Ranking minibinder variants against an IS200-like transposase domain

The target, a transposase IS200-like domain-containing protein from Bacteroidota: MRHRKLNRLNGFDYSKDNTYFITSCVQNKYPLLGKIIGEEMQLNELGKIIERQWYWLEEQYSYVKLHAFVVMPDHIHGLIEIDRNLKIEENQKIKSISQLIGAFKTNSSKEIHLKWDESFAWQRSFHDRIVRDENEYQRIFKYIVENPIKWAQNIQENM

The starting design, an 89-residue helical minibinder: MKLSKRQLLFIIRRALDDNAEEALKMVKEVNKNGDLSEENKEKVKKELKKIKKERPQEYEEIKETVKRMAKDEGLSTEAVDKFFDEVDQ

Modelled complex:
Amino acid sequence: MRHRKLNRLNGFDYSKDNTYFITSCVQNKYPLLGKIIGEEMQLNELGKIIERQWYWLEEQYSYVKLHAFVVMPDHIHGLIEIDRNLKIEENQKIKSISQLIGAFKTNSSKEIHLKWDESFAWQRSFHDRIVRDENEYQRIFKYIVENPIKWAQNIQENM
Amino acid sequence: MKLSKRQLLFIIRRALDDNAEEALKMVKEVNKNGDLSEENKEKVKKELKKIKKERPQEYEEIKETVKRMAKDEGLSTEAVDKFFDEVDQ
């Protein structure tokens, strides 16, 4: 995907065709979603719920395209695109990135509360950043894919 | 002093990571009663002893996280220290 709409950063309509780098953390960064074994993330049941709810976004919203995603023990990273050209119905309203991530956080929390942990919470805010060009996209994509390896290296280095 | 609900739920998930059915039964007990029976605490400690032997770095991460939960909740670490001292015996 070479042609991102980089010139729309100020006063921006977040529901228009953009790719976003998303970070959301578990409250207090408790490592509730699983653990790193070797260089691989092993999801627990909470992490599996979060992964399923993330991919459900693409099933629910025809204009959403998911690029990369990782669940880490205490946070997630995602690369998510809103593409109006993938809209199926003429009168379909396109949700903003804030509304999409809000739905994801709400739905994942509800399922975790119901099945496992009533005290589970995301941090109230999340970080979102518009991906400005192809070089930035490739760096972020690699960062997401390599996140478990980097986490394991930081643990070893700090030992 | 006793472990908080949040601490118990975290410990259960880590100790019984490979046994989701048993973990769910204990989670339901904690959600209902706010605590585990002494029998179920002993089962959890037994699993934590296995983790300590086989994956000592993971065991220390579990302890550190539970202690941090106490600090975040404004609780003393007395119950945490007692629980993990018993595992460490």
């Amino acid at each position: 995907m070479r042609h991102r709409k980089l010139n729309r950063l100020n006063g921006f309509d977040y529901s228009k065709d953009n790719t976003y780098f998303i970070t959301s953390c578990v409250q207090n960064k408790y490592p509730l979603l699983g653990k790193i074994i070797g260089e691989e993330m092993q999801l627990n049941e909470l992490g599996k719920i979060i992964e399923r709810q993330w991919y459900w976004l693409e099933e629910q919203y025809s204009y959403v395209k998911l690029h990369a995603f990782v669940v880490m023990p205490d946070h997630i990273h995602g690369l998510i695109e809103i593409d109006r050209n993938l809209k199926i119905e003429e009168n379909q309203k396109i949700k903003s990135i804030s509304q999409l991530i809000g739905a994801f956080k709400t739905n994942s929390s509800k399922e975790i509360h119901l099945k496992w942990d009533e005290s589970f919470a995301w941090q109230r805010s999340f970080h979102d950043r518009i991906v400005r060009d192809e070089n930035e996209y490739q760096r972020i994509f690699k960062y997401i894919v390599e996140n478990p390896i980097k986490w394991a290296q930081n643990i070893q280095e700090n030992m | 002093m006793k472990l908080s609900k949040r601490q118990l739920l975290f410990i259960i998930r880590r100790a019984l990571d490979d046994n989701a059915e048993e973990a769910l039964k204990m989670v339901k007990e904690v959600n209902k009663n706010g605590d585990l029976s002494e029998e179920n605490k002993e089962k959890v400690k037994k699993e934590l002893k296995k983790i300590k032997k086989e994956r000592p770095q993971e065991y220390e991460e579990i302890k550190e996280t539970v202690k941090r939960m106490a600090k975040d909740e404004g609780l003393s670490t007395e119950a945490v220290d007692k629980f993990f001292d018993e595992v460490d015996q």

The site on the target includes a loop from Asn28 to Leu32, strands carrying Lys35, Gln42 and Leu43, a helix with Glu45 and Leu46, and the stretch from Lys115 to Ser119. All structures and binding effects here come from computation, not experiment. Each variant is compared with the parent sequence, the best design so far. Residues belong to the binder unless marked as the target's.

1. Problem: Arg6, in helix 1, rests against target Tyr30 and Ser119 and hydrogen-bonds to the serine's backbone. What does p.Arg6His do? Solution: Predicted binding is weaker. His6 still meets target Tyr30 and bonds to Ser119, but that backbone bond is gone, as is one from Arg14 to target Pro31. The polar ring may fit poorly here.

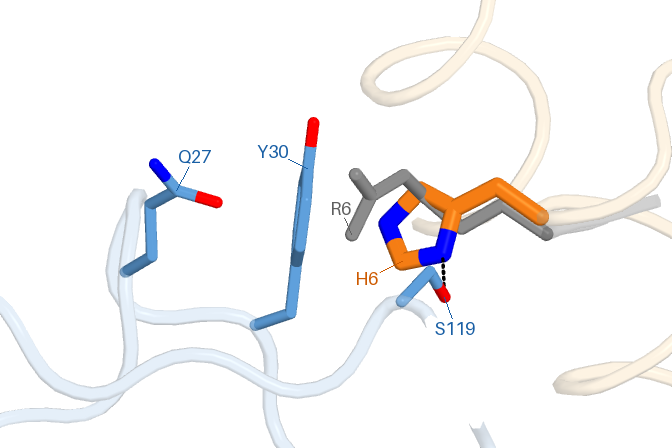
Mutation p.Arg6His beside target Gln27, Tyr30 and Ser119, with the old side chain gray, the new one orange and target residues blue. Each close-up shows one of several predicted models, with close polar atoms joined by dashes; the text follows the consensus of the predictions, so the two can differ.

2. Problem: In helix 1, Lys5 forms a salt bridge with target Glu118, and Phe10 lies against target Pro31 and Leu32. How does p.Lys5Val/p.Phe10Asp fare? Solution: It is predicted to bind far worse. The binder cannot be placed reliably, so contacts cannot show which mutation is responsible.

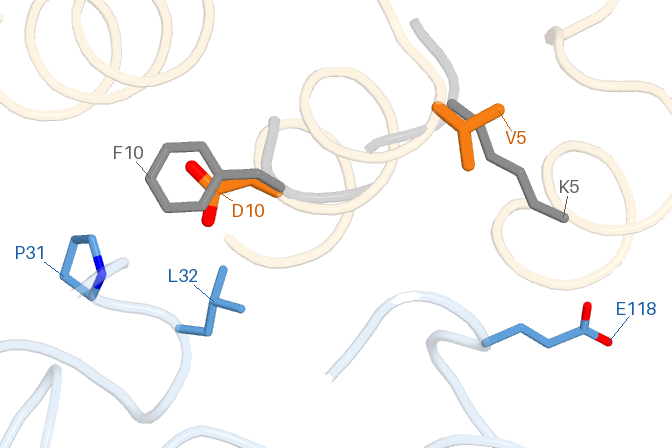
Mutations p.Lys5Val/p.Phe10Asp with target Pro31, Leu32 and Glu118.

3. Problem: Arg68, in helix 4, hydrogen-bonds to the backbone of target Asn28 and Lys29 and leans on target Tyr30. What follows from p.Arg68Trp? Solution: It is predicted to impair binding greatly. Trp68 contacts target Tyr30 and Pro31 without the backbone bonds, while Phe10 and Arg14 lose hold of that proline. Aromatic bulk apparently cannot replace arginine's hydrogen bonding.

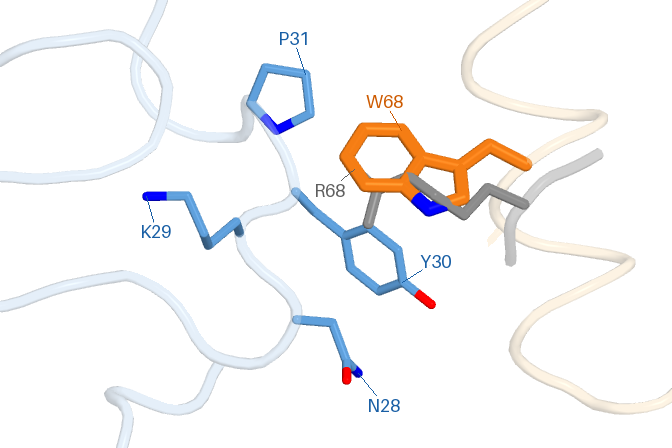
Mutation p.Arg68Trp with target Asn28 through Pro31.

4. Problem: Glu58, in helix 4, lies against target Lys35 and forms a salt bridge with it. What happens with p.Glu58Lys? Solution: Predicted binding is much weaker. The binder sits differently, with Lys58 only grazing target Glu40. Turning an attraction into a repulsion probably drives the shift.

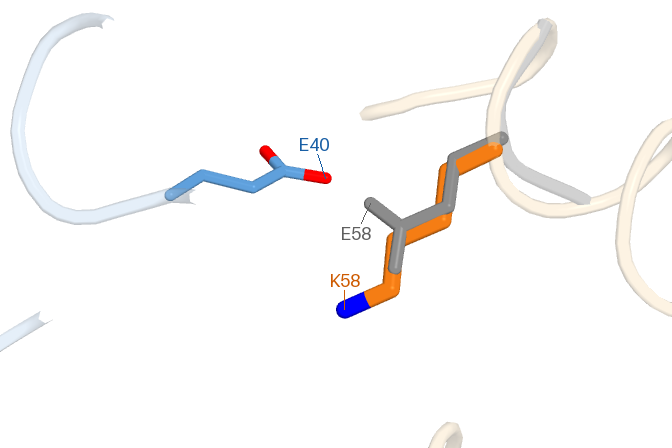
Mutation p.Glu58Lys near target Glu40, with the parent overlaid on the variant's pose.

5. Problem: Phe10 covers target Pro31 and Leu32. What does p.Phe10Asp do alone? Solution: The variant is far inferior by the score. Asp10 scarcely reaches target Leu32, although Arg6 gains a hydrogen bond to target Ser119. A short, charged side chain seems ill suited to this hydrophobic patch.

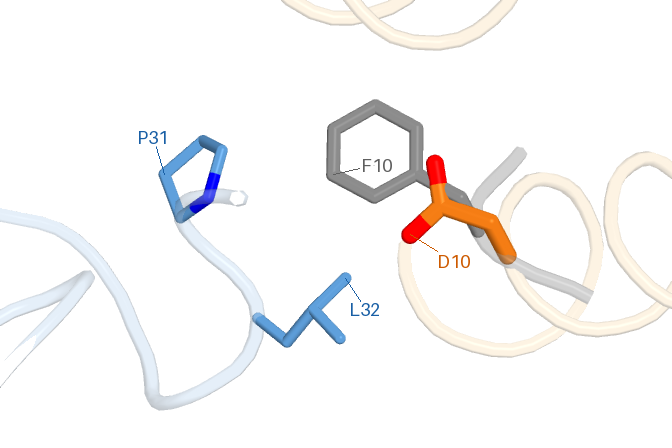
Mutation p.Phe10Asp with target Pro31 and Leu32.

6. Problem: Loop residue Arg55 sits near the like-charged target Lys35, while Arg68 holds target Asn28 through Tyr30. How does p.Arg55Gln/p.Arg68Asn compare? Solution: It is predicted to bind much worse. Gln55 and Asn68 merely brush target Lys35 and Tyr30, respectively. Asparagine may be too short to reach the backbone, though the two effects cannot be separated.

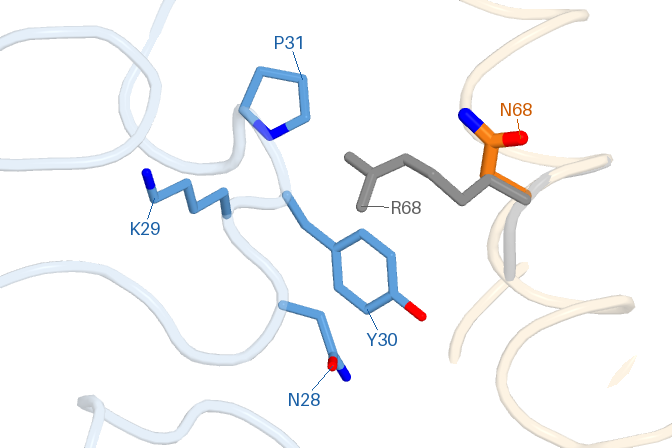
Mutation p.Arg68Asn with target Asn28 through Pro31.

7. Problem: Met69, in helix 4, presses against target Tyr30. What comes of p.Met69Leu? Solution: Predicted binding is far weaker. No dependable arrangement emerges, so contacts offer no explanation. Branched leucine might not fit where flexible methionine does.

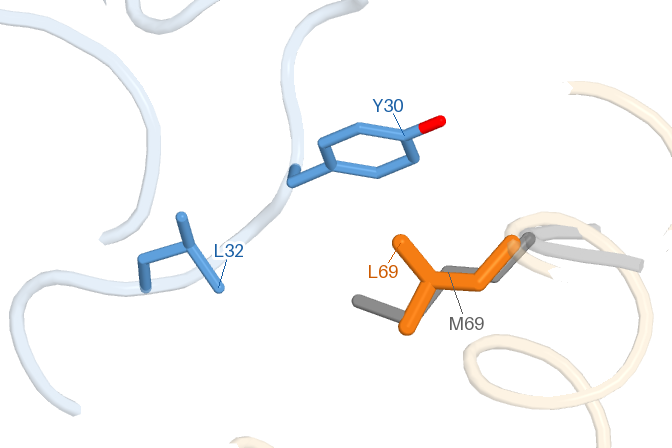
Mutation p.Met69Leu with target Tyr30 and Leu32.

8. Problem: Leu9, in helix 1, touches target Asp117. What is the effect of p.Leu9Lys? Solution: It is predicted to improve binding and joins the parent sequence. Lys9 keeps the contact and adds a salt bridge, the likely reason for the gain. Arg13 and Ala23 now reach target Trp116, and Ala20 meets target Glu45, while Lys5 loses its bridge to target Glu118.

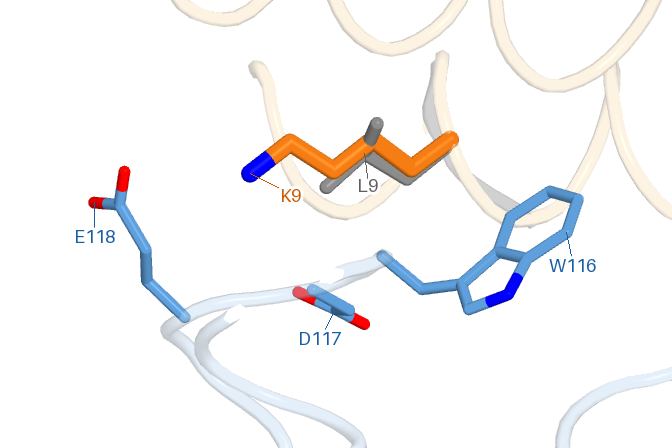
Mutation p.Leu9Lys with target Trp116, Asp117 and Glu118.

9. Problem: Ala20, in helix 2, touches target Glu45, and Arg68 bonds to the backbone of target Asn28 and Lys29. Where does p.Ala20Asp/p.Arg68Lys rank? Solution: It is inferior by the score. Asp20 puts a negative charge against target Glu45. Lys68 keeps its contacts with target Asn28 and Tyr30 but misses the bond to Lys29. Either the repulsion or the missing bond could account for the result.

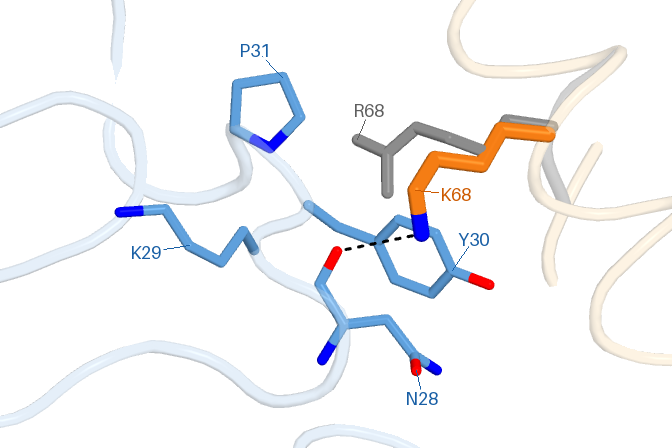
Mutation p.Arg68Lys with target Asn28 through Pro31.

10. Problem: Arg55 holds a positive charge close to target Lys35. What does reversing it with p.Arg55Glu do? Solution: The variant is predicted to bind worse. Glu55 forms a salt bridge with that lysine, but Glu58 loses its own. The two acids appear to compete for one partner, and the new pairing may be worth less than the old.

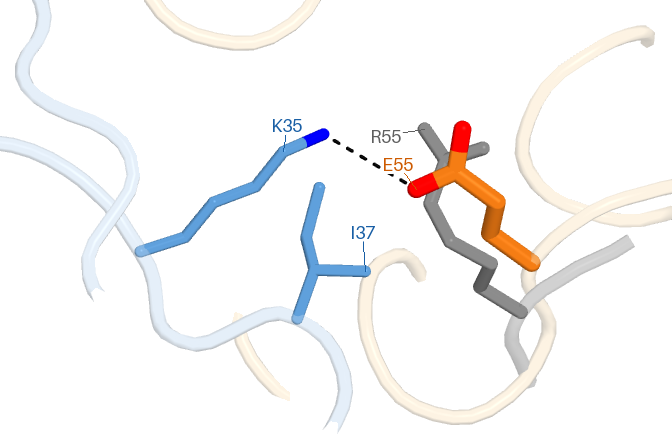
Mutation p.Arg55Glu with target Lys35 and Ile37.

11. Problem: Arg14, in helix 1, donates a hydrogen bond to the backbone of target Pro31. How does p.Arg14Tyr fare? Solution: It is predicted to impair binding. Tyr14 settles against target Lys35 instead, a contact that apparently does not make up for the lost bond.

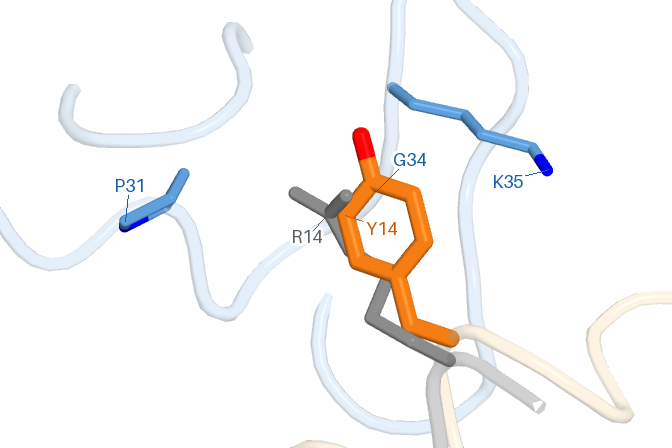
Mutation p.Arg14Tyr with target Pro31, Gly34 and Lys35.

12. Problem: Val27, in helix 2, contacts target Trp116, and Glu58 pairs with target Lys35. What happens with p.Val27Leu/p.Glu58Arg? Solution: Predicted binding is much weaker, and the binder's placement is uncertain. A positive charge at position 58 is the likely cause given variant 4, although the larger Leu27 may contribute.

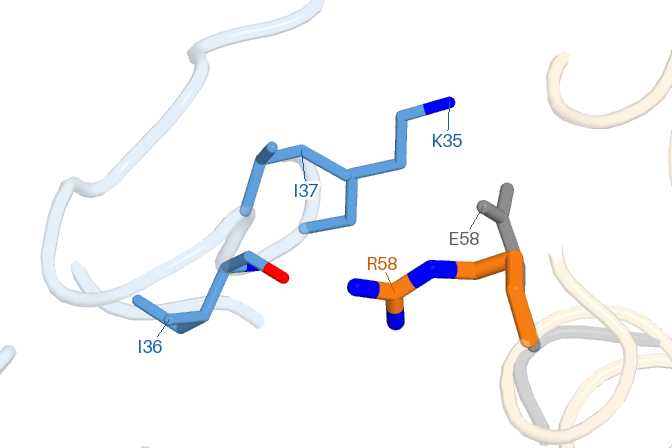
Mutation p.Glu58Arg near target Lys35, Ile36 and Ile37, with the variant overlaid on the parent's pose.

13. Problem: Arg68 lies along target Tyr30 and bonds to the neighboring backbone. What does p.Arg68Glu do? Solution: By the score, it is far inferior. Glu68 only skims the tyrosine, and the backbone bonds vanish, presumably because a carboxylate cannot donate hydrogen bonds to carbonyl oxygens.

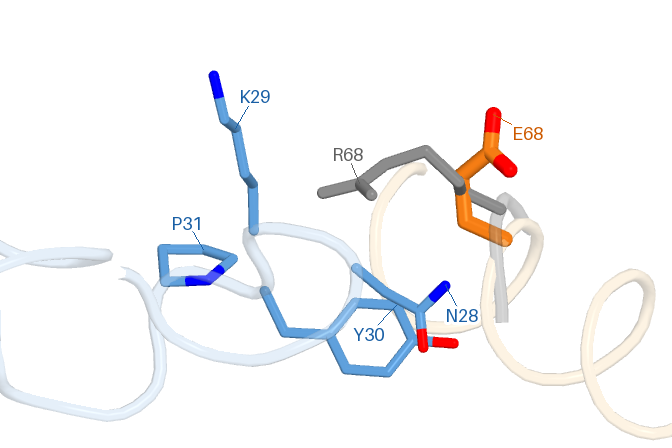
Mutation p.Arg68Glu with target Asn28 through Pro31.

14. Problem: In the current parent sequence, Arg6 rests only on target Tyr30, and Lys28, in helix 2, has no lasting target contact. How does p.Arg6Leu/p.Lys28Gln compare? Solution: Predicted binding is stronger, and both mutations are carried forward. Leu6 stays on the tyrosine, and Gln28 lightly touches target Lys115. Leu24 gains contact with that lysine, while Ala23 leaves target Trp116. Leucine may be a good nonpolar partner for the tyrosine ring, but neither mutation is tested alone.

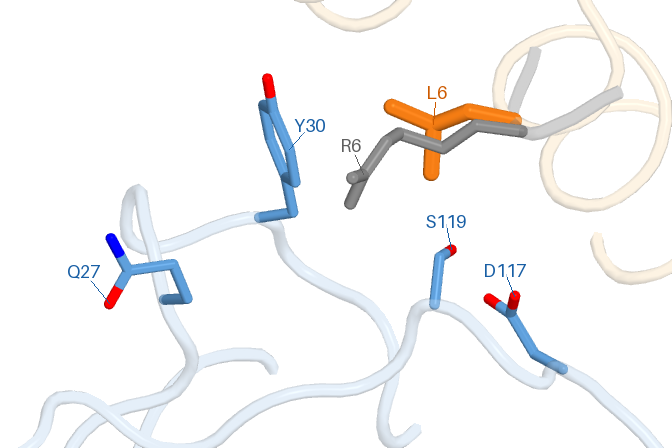
Mutation p.Arg6Leu with target Gln27, Tyr30, Asp117 and Ser119.

15. Problem: Gln57, in helix 4, makes no consistent target contact in this parent, while Arg68 grips target Asn28 through Tyr30. What follows from p.Gln57Tyr/p.Arg68Ser? Solution: The variant is predicted to bind worse. Tyr57 reaches target Met159, but Ser68 makes no backbone bonds and hardly meets target Tyr30. That loss probably outweighs anything the new contact offers.

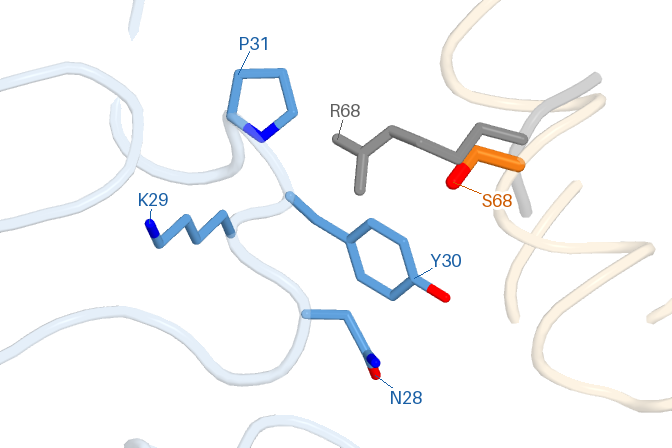
Mutation p.Arg68Ser with target Asn28 through Pro31.

16. Problem: Loop residue Asp17 forms a salt bridge with target Lys35. What is the effect of p.Asp17Phe? Solution: The variant is superior by the score and becomes the parent sequence. Phe17 spreads across target Lys35, Gln42, Leu43 and Asn44. Arg14 adds a bond to the backbone of target Gly34, and Ala23 returns to target Trp116. With Glu58 still pairing with the lysine, broad packing seems more useful here than a second acid.

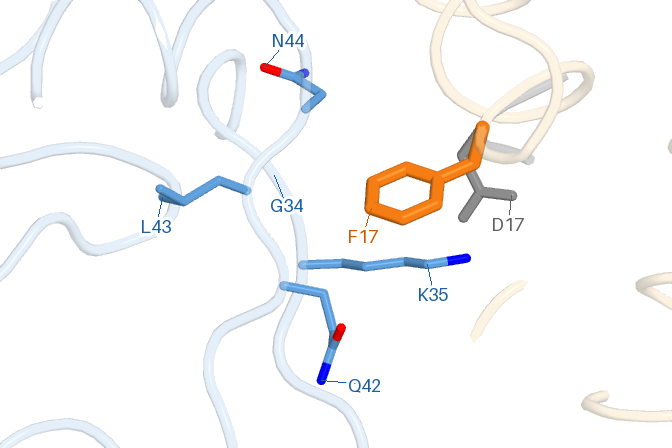
Mutation p.Asp17Phe with target Gly34, Lys35, Gln42, Leu43 and Asn44.

The best design overall carries p.Arg6Leu/p.Leu9Lys/p.Asp17Phe/p.Lys28Gln. It is predicted to bind far better than the start, with a confidently modelled interface.

Its sequence: MKLSKLQLKFIIRRALFDNAEEALKMVQEVNKNGDLSEENKEKVKKELKKIKKERPQEYEEIKETVKRMAKDEGLSTEAVDKFFDEVDQ

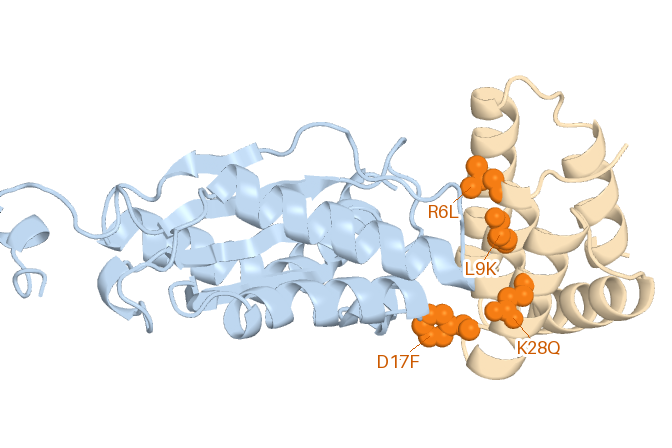
The final complex, with the target pale blue, the binder pale orange and side chains that differ from the start as orange spheres.

Against this target, the predictions favor a close hold on its loop from Asn28 to Leu32. Arginines at binder positions 14 and 68 donate hydrogen bonds to that backbone, and aromatic Phe10 covers target Pro31 and Leu32. Nonpolar Leu6, flexible Met69 and hydrogen-bonding Asp72 gather around target Tyr30.

They also favor matched charges, with Glu58 facing target Lys35 and with Lys9, alongside Arg13, facing target Asp117. An aromatic ring at position 17 suits the surface around target Gln42 to Asn44. Nonpolar Ala23, Leu24 and Val27 cover target Trp116, though none is tested alone.

The predictions argue against replacing Arg68, and against an acid at position 10, a positive charge at 58, histidine at 6, tyrosine at 14 or leucine at 69. They also discourage an acid at 55, whose new salt bridge comes at the cost of an existing one.